Scientist: This site on a bacterial flavin reductase mixes exposed charges, especially arginines, with patches of nonpolar surface. How does a small helical binder satisfy both?

The target sequence is: MRLLREAFGQFATGVAVITTVTDDGERAGVTVNSFTSVSLDPPLVLWCLSNRAPSAPLFLRAGRFAVNVLAADQDHLSRRFATPSTDKFAGVELLGAPLPILAGTLASFVCRTERLHDGGDHHIFVGAVERYQRAEGEPLVFHSGATGSSGPR

The starting binder, 65 residues long, is: MDKEYKELLEKLKNAKDVDEFAETYEDLAYYMGLDSQIAGSVARSMVAEGKSVEEARKELAEYFE

Colleague: The structures and outcomes are all computed, with binding judged from the modelled interface rather than measured. At the start, the binder's second helix offers Glu23, Glu26 and Asp27 to the target's Arg2 and Arg5. Its third helix lies against target Phe142 and reaches Arg79, while its fourth touches Pro84.

Scientist: Each candidate alters the binder in the best design so far. What about Asp35 to Asn, in a loop, with Met46 to Ala in the third helix?

Colleague: Predicted binding is essentially unchanged. Asn35 forms a hydrogen bond to target Asn33, which the aspartate only grazed, while Ala46 gives up a faint touch on Arg79. Hydrogen bonds to target Gly145 and Asp75 disappear elsewhere, so gains and losses may cancel. The starting design stays.

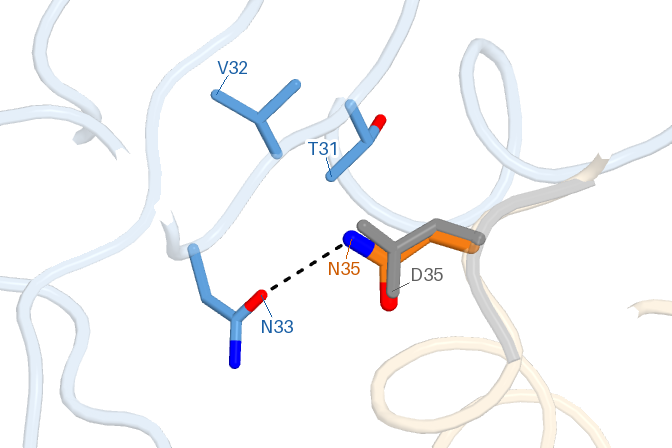
Asp35 to Asn beside Thr31, Val32 and Asn33, with the old side chain gray, the new one orange and target residues blue. In every panel, a dashed line is a polar contact in that particular model; only those that persist from model to model count as bonds in the text.

Scientist: And Glu23 to Gly with Ile38 to Val?

Colleague: The pair is predicted to be tolerated, though its placement on the target is uncertain. Glu23 paired with target Arg2 but sat near the like-charged Glu6, and Ile38 rested on Thr31 and Phe142. I can't say what replaces those contacts, and neither substitution is kept.

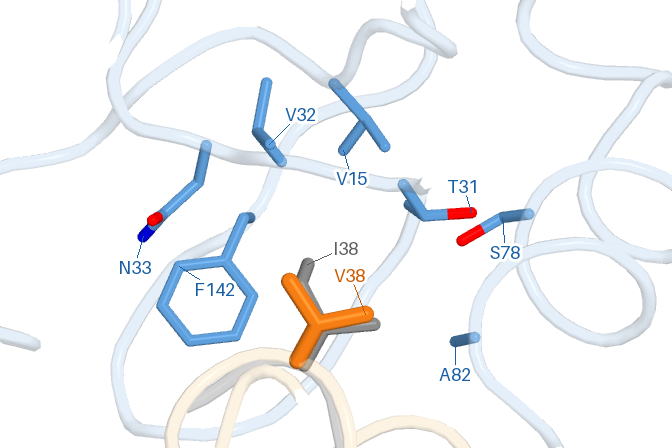
Ile38 to Val, with target Val15, Thr31, Val32, Asn33, Ser78, Ala82 and Phe142.

Scientist: Suppose Glu26 to Trp comes with Glu49 to Trp.

Colleague: Predicted binding is reduced. The glutamates formed salt bridges with target Arg5 and Arg79, respectively, which tryptophan cannot do. That may explain it, but the model gives no dependable arrangement for the new side chains.

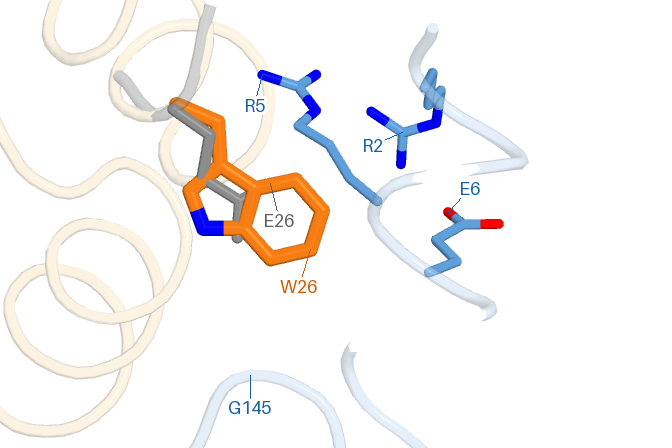
Glu26 to Trp, with target Arg2, Arg5, Glu6 and Gly145.

Scientist: How about Asp27 to Met with Ile38 to Val?

Colleague: That is a predicted loss, again without a reliable placement. Asp27 bridged target Arg2 and Arg5, and methionine has no charge to offer them. Since Val38 also appears in a tolerated pair, suspicion falls on Met27, although it is not isolated.

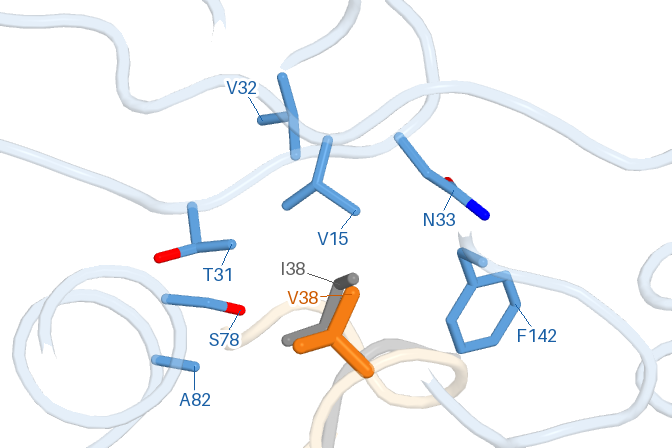
Ile38 to Val amid target Val15, Thr31, Val32, Asn33, Ser78, Ala82 and Phe142.

Scientist: What does Gly40 to Asp with Glu49 to Arg do, both in the third helix?

Colleague: It is expected to reduce affinity. Gly40 lay just within reach of target Gly145, where a side chain might crowd, and Arg49 puts a positive charge where glutamate paired with Arg79. Both explanations are tentative because the binder's position is unresolved.

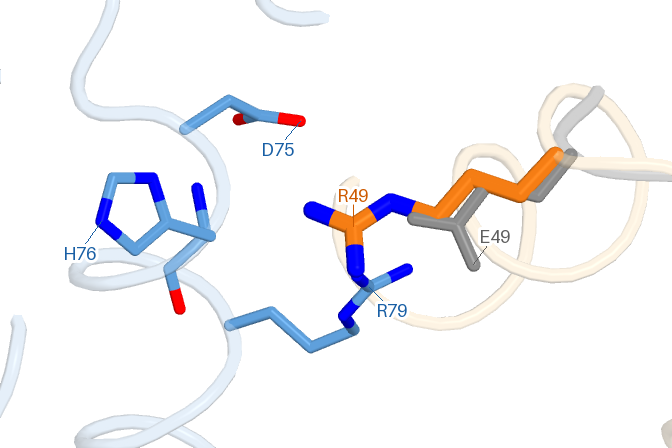
Glu49 to Arg, with the variant laid onto the earlier design's pose, near target Asp75, His76 and Arg79.

Scientist: Take Glu23 to Phe together with Ser41 to Ala.

Colleague: Predicted binding is improved, and this becomes the best design so far. Phe23 lies against target Arg2, trading a salt bridge for packing and removing the negative charge near Glu6. Ala41 keeps serine's contacts with Phe142 and Ala146, though a backbone hydrogen bond to Gly145 goes. Alanine favors helices and suits nonpolar neighbors, so either substitution could contribute. Binder Gln37 also gains a hydrogen bond to target Asn33.

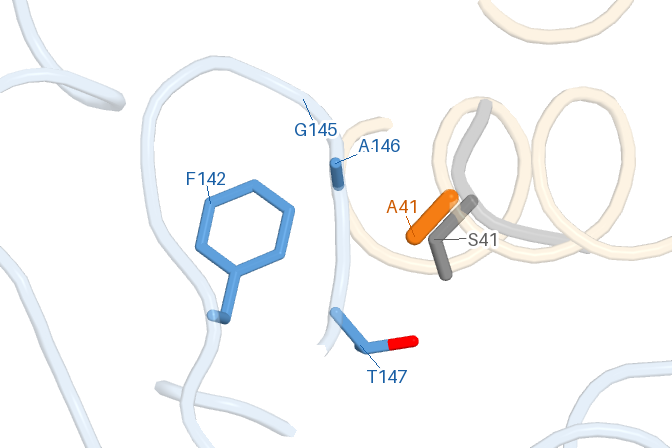
Ser41 to Ala, with target Phe142, Gly145, Ala146 and Thr147.

Scientist: On that background, what about Asp35 to Asn with Val42 to Ile?

Colleague: This is a predicted gain, and both are carried forward. Asn35 again hydrogen bonds to target Asn33. Ile42 leans on Arg79 as valine did, with an extra carbon available for packing, and binder Ile38 picks up target Ala82 and regains Phe142. The third helix may sit more snugly, but I can't divide the credit.

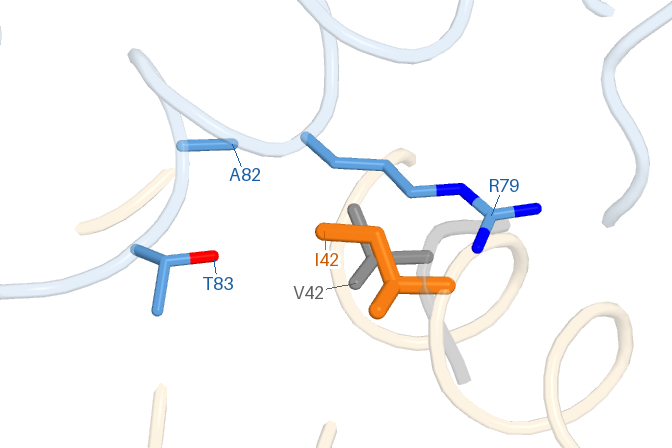
Val42 to Ile, with target Arg79, Ala82 and Thr83.

Scientist: How does Glu26 to Asp fare with Phe64 to Tyr, in the fourth helix?

Colleague: It is predicted to be severely damaging. Asp26 still touches target Arg5 but loses the salt bridge, and binder Gln37 loses its packing on Arg5 and its bond to Asn33. Tyr64 meets Pro84 just as phenylalanine did. The shorter acid is the likelier cause, since charge helps most when it reaches its partner.

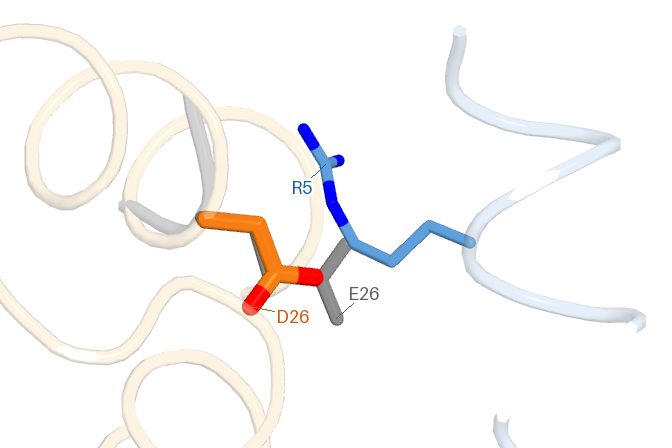
Glu26 to Asp beside target Arg5.

Scientist: And Glu49 to Trp by itself?

Colleague: Predicted binding is sharply reduced. Glu49 paired with target Arg79, despite lying near Asp75, whereas tryptophan finds no lasting contact. I infer that an acid serves this charged edge better than a bulky ring with nothing to rest on.

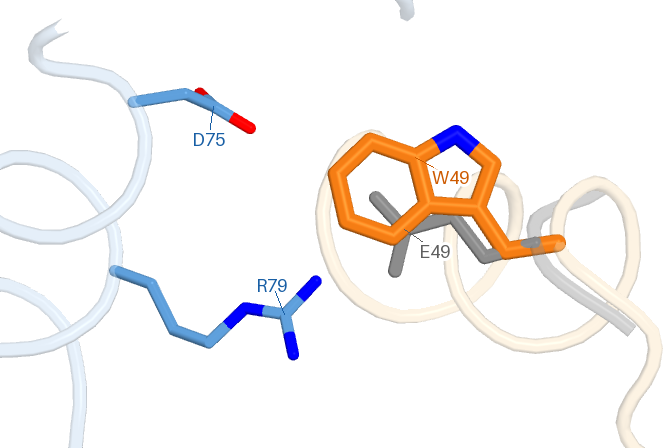
Glu49 to Trp, with target Asp75 and Arg79.

Scientist: What happens with Ser36 to Gln, early in the third helix?

Colleague: That candidate is inferior by the score. Glutamine packs against target Arg5, which serine hardly reached, but binder Tyr30 leaves Met1 and Asp121 for Arg52, and binder Phe64 loses Pro84. The added contact seems to come at the cost of established ones.

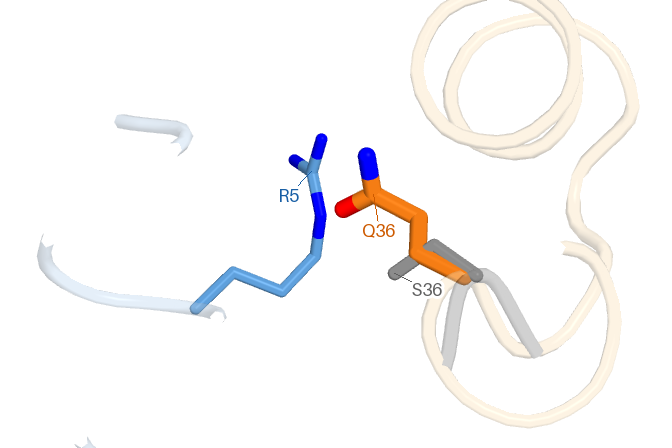
Ser36 to Gln beside target Arg5.

Scientist: And Ser45 to Lys, further along that helix?

Colleague: It is expected to enhance affinity, and it is kept. Serine only brushed target Arg79, while lysine reaches Asp75, packs against it and forms a salt bridge. Meanwhile Arg79 exchanges binder Glu49 for Glu59 and gains contact with Met46. Both target charges now have partners, which plausibly explains the benefit and suggests that the Glu49 bridge itself is replaceable.

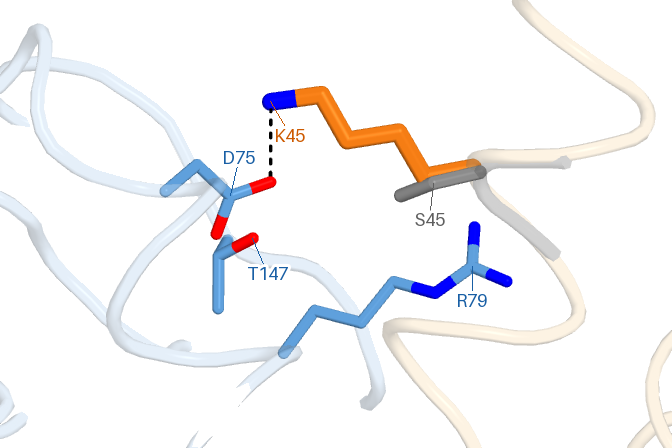
Ser45 to Lys, with target Asp75, Arg79 and Thr147.

Scientist: Consider Ile42 to Leu with Tyr63 to Asp.

Colleague: The result is a large predicted loss. Leu42 still meets target Arg79, and Asp63 stays against Thr83 and Pro84 while adding a salt bridge to Arg79. The contacts alone don't explain it. Perhaps aspartate covers the proline less well than a ring, or leucine's different branching fits poorly.

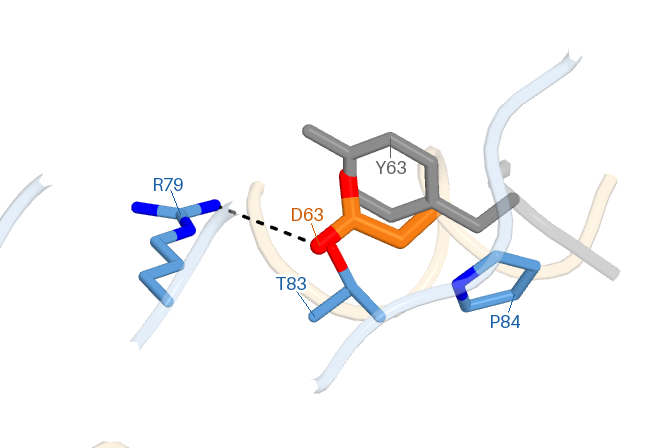
Tyr63 to Asp, with target Arg79, Thr83 and Pro84.

Scientist: What about Phe23 to Tyr with Tyr30 to Ile, both in the second helix?

Colleague: This is far inferior by the score. Tyr23 keeps target Arg2 and swaps packing on Glu6 for a hydrogen bond. Ile30 abandons tyrosine's packing on Met1 and hydrogen bond to Asp121, settling against Arg5, where binder Glu26 and Gln37 lose their packing. Position 30 looks the more disruptive change, though that is an inference.

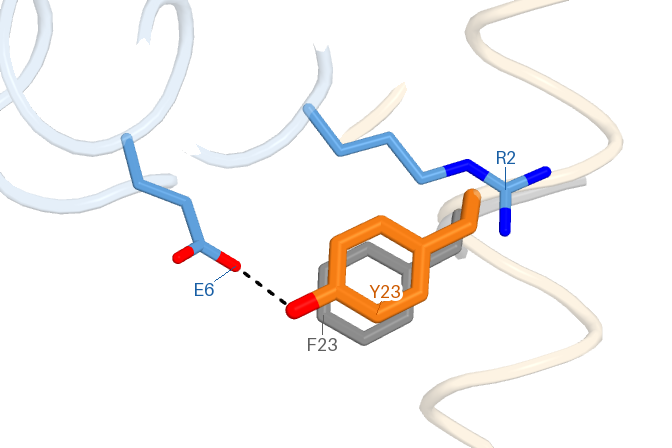
Phe23 to Tyr, with target Arg2 and Glu6.

Scientist: And Tyr25 to Leu with Tyr30 to His?

Colleague: That is expected to reduce affinity greatly. Leu25 loses only a marginal touch on target Thr83, although it could affect the binder's own packing. His30 merely skims Arg5, Arg52 and Asp121. Its smaller ring apparently cannot match tyrosine's hold on both Met1 and Asp121.

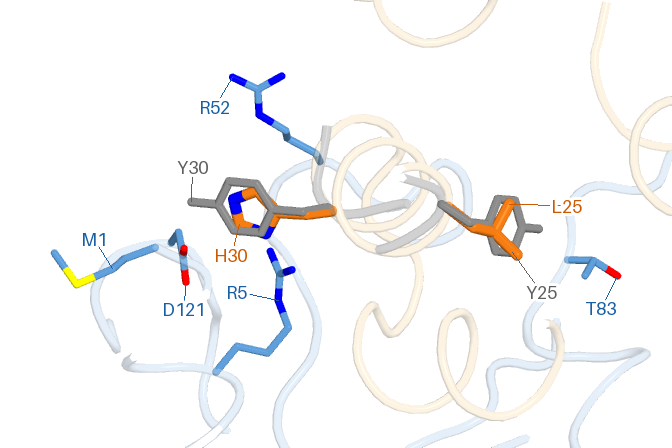
Tyr30 to His and Tyr25 to Leu, with target Met1, Arg5, Arg52, Thr83 and Asp121.

Scientist: In the third helix, how about Gln37 to Leu with Ala41 to Pro?

Colleague: Predicted binding is heavily reduced. Leu37 keeps target Arg5 and Phe142 and adds Phe8, but it cannot make glutamine's hydrogen bonds to Asn33 and the Arg5 backbone. Pro41 largely loses alanine's packing on Phe142 and Ala146, and proline tends to distort helices. Either could be costly.

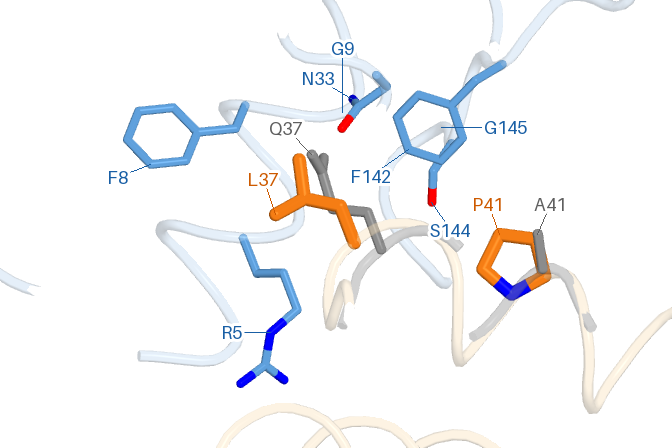
Gln37 to Leu and Ala41 to Pro, with target Arg5, Phe8, Gly9, Asn33, Phe142, Ser144 and Gly145.

Scientist: What do Met46 to Trp and Phe64 to Trp give?

Colleague: They give a predicted loss. Met46 rested on target Arg79 and Phe64 on Pro84, and neither tryptophan holds a stable contact. The large rings may simply not fit these positions.

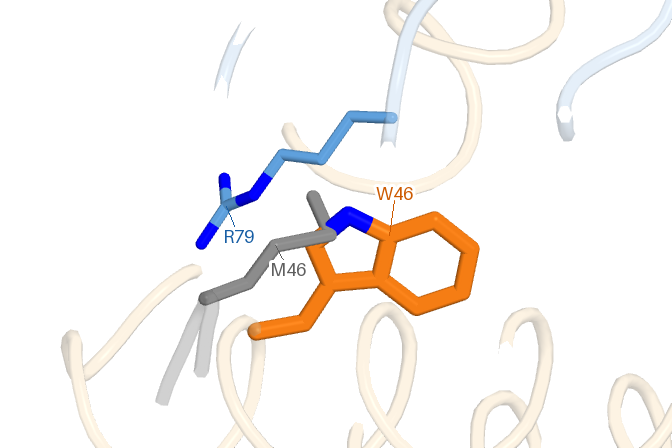
Met46 to Trp beside target Arg79.

Scientist: And Tyr30 to Lys with Ala41 to Ser?

Colleague: The pair is predicted to be damaging. Lys30 keeps target Met1 and turns the hydrogen bond with Asp121 into a salt bridge, while Ser41 retains Phe142 and Ala146. Binder Gln37 loses its bond to the Arg5 backbone. These contacts leave the cause unclear, though a flexible lysine may anchor less well than tyrosine, and serine reverses part of an earlier favorable pair.

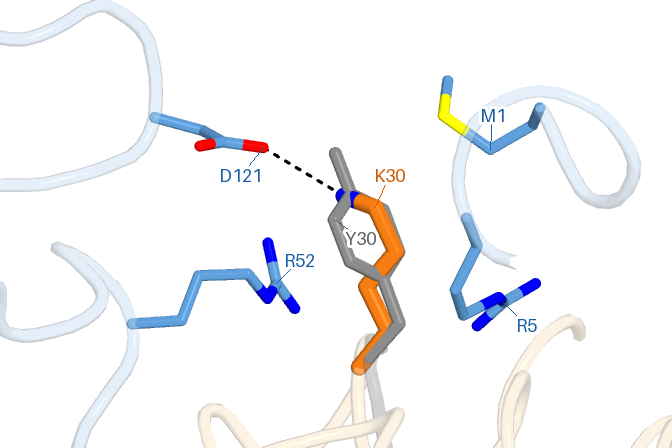
Tyr30 to Lys, with target Met1, Arg5, Arg52 and Asp121.

Scientist: What about Met32 to Ala, ending the second helix, with Phe64 to Tyr?

Colleague: This is predicted to be advantageous, and both are kept. Ala32, like methionine, only skims target Arg52, Ala53 and Pro54, and Tyr64 stays on Pro84. Binder Leu34 gains Ala82 and Thr83, perhaps because the neighboring loop settles closer, although some contacts lapse elsewhere. Neither substitution is isolated, but Tyr64 is acceptable here, which adds to the suspicion of Asp26 earlier.

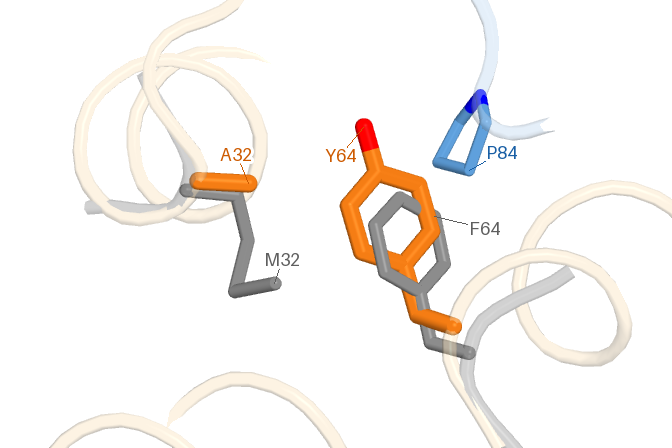
Met32 to Ala and Phe64 to Tyr, with target Pro84.

Scientist: Which design is best overall?

Colleague: That last candidate, whose predicted binding is greatly improved over the start, with a confidently modelled interface. It carries Phe23, Ala32, Asn35, Ala41, Ile42, Lys45 and Tyr64.

Its sequence is: MDKEYKELLEKLKNAKDVDEFAFTYEDLAYYAGLNSQIAGAIARKMVAEGKSVEEARKELAEYYE

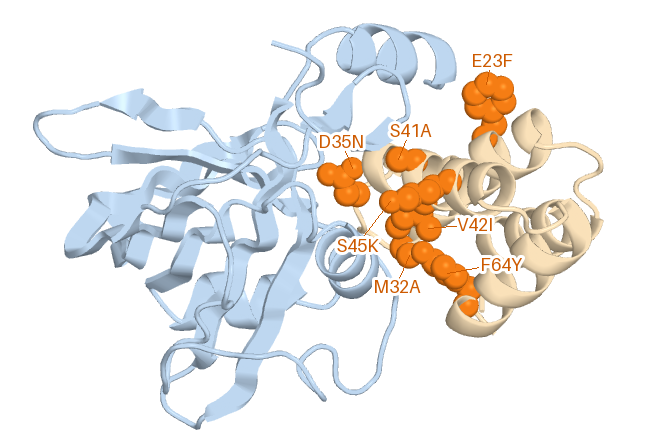
The whole final complex, with the target pale blue, the binder pale orange and side chains that differ from the start as orange spheres.

Scientist: So what does this target want from a binder?

Colleague: The predictions favor a nonpolar center with well-placed polar partners around it. In the center, binder Ile38 covers target Val15, Thr31, Ala82 and Phe142, and a small Ala41 fits against Phe142 and Ala146. Binder Gln37 and Asn35 supply amides for hydrogen bonds to target Asn33.

Around target Arg2 and Arg5, they favor the acids Glu26 and Asp27 alongside the ring of Phe23, with Tyr30 spanning target Met1 and Asp121. Across the site, binder Lys45 pairs with Asp75, Ile42 and Glu59 meet Arg79, and Leu34, Tyr63 and Tyr64 cover Pro84.

The clearest things to avoid, by these predictions, are tryptophan at binder position 49 and glutamine at 36. Paired substitutions also caution against shortening Glu26, removing the charge of Asp27, replacing Tyr30, Gln37 or Tyr63, and placing proline at 41 or tryptophan at 46 or 64. A new contact is not enough for a predicted gain, and the fit of its neighbors appears to matter as well.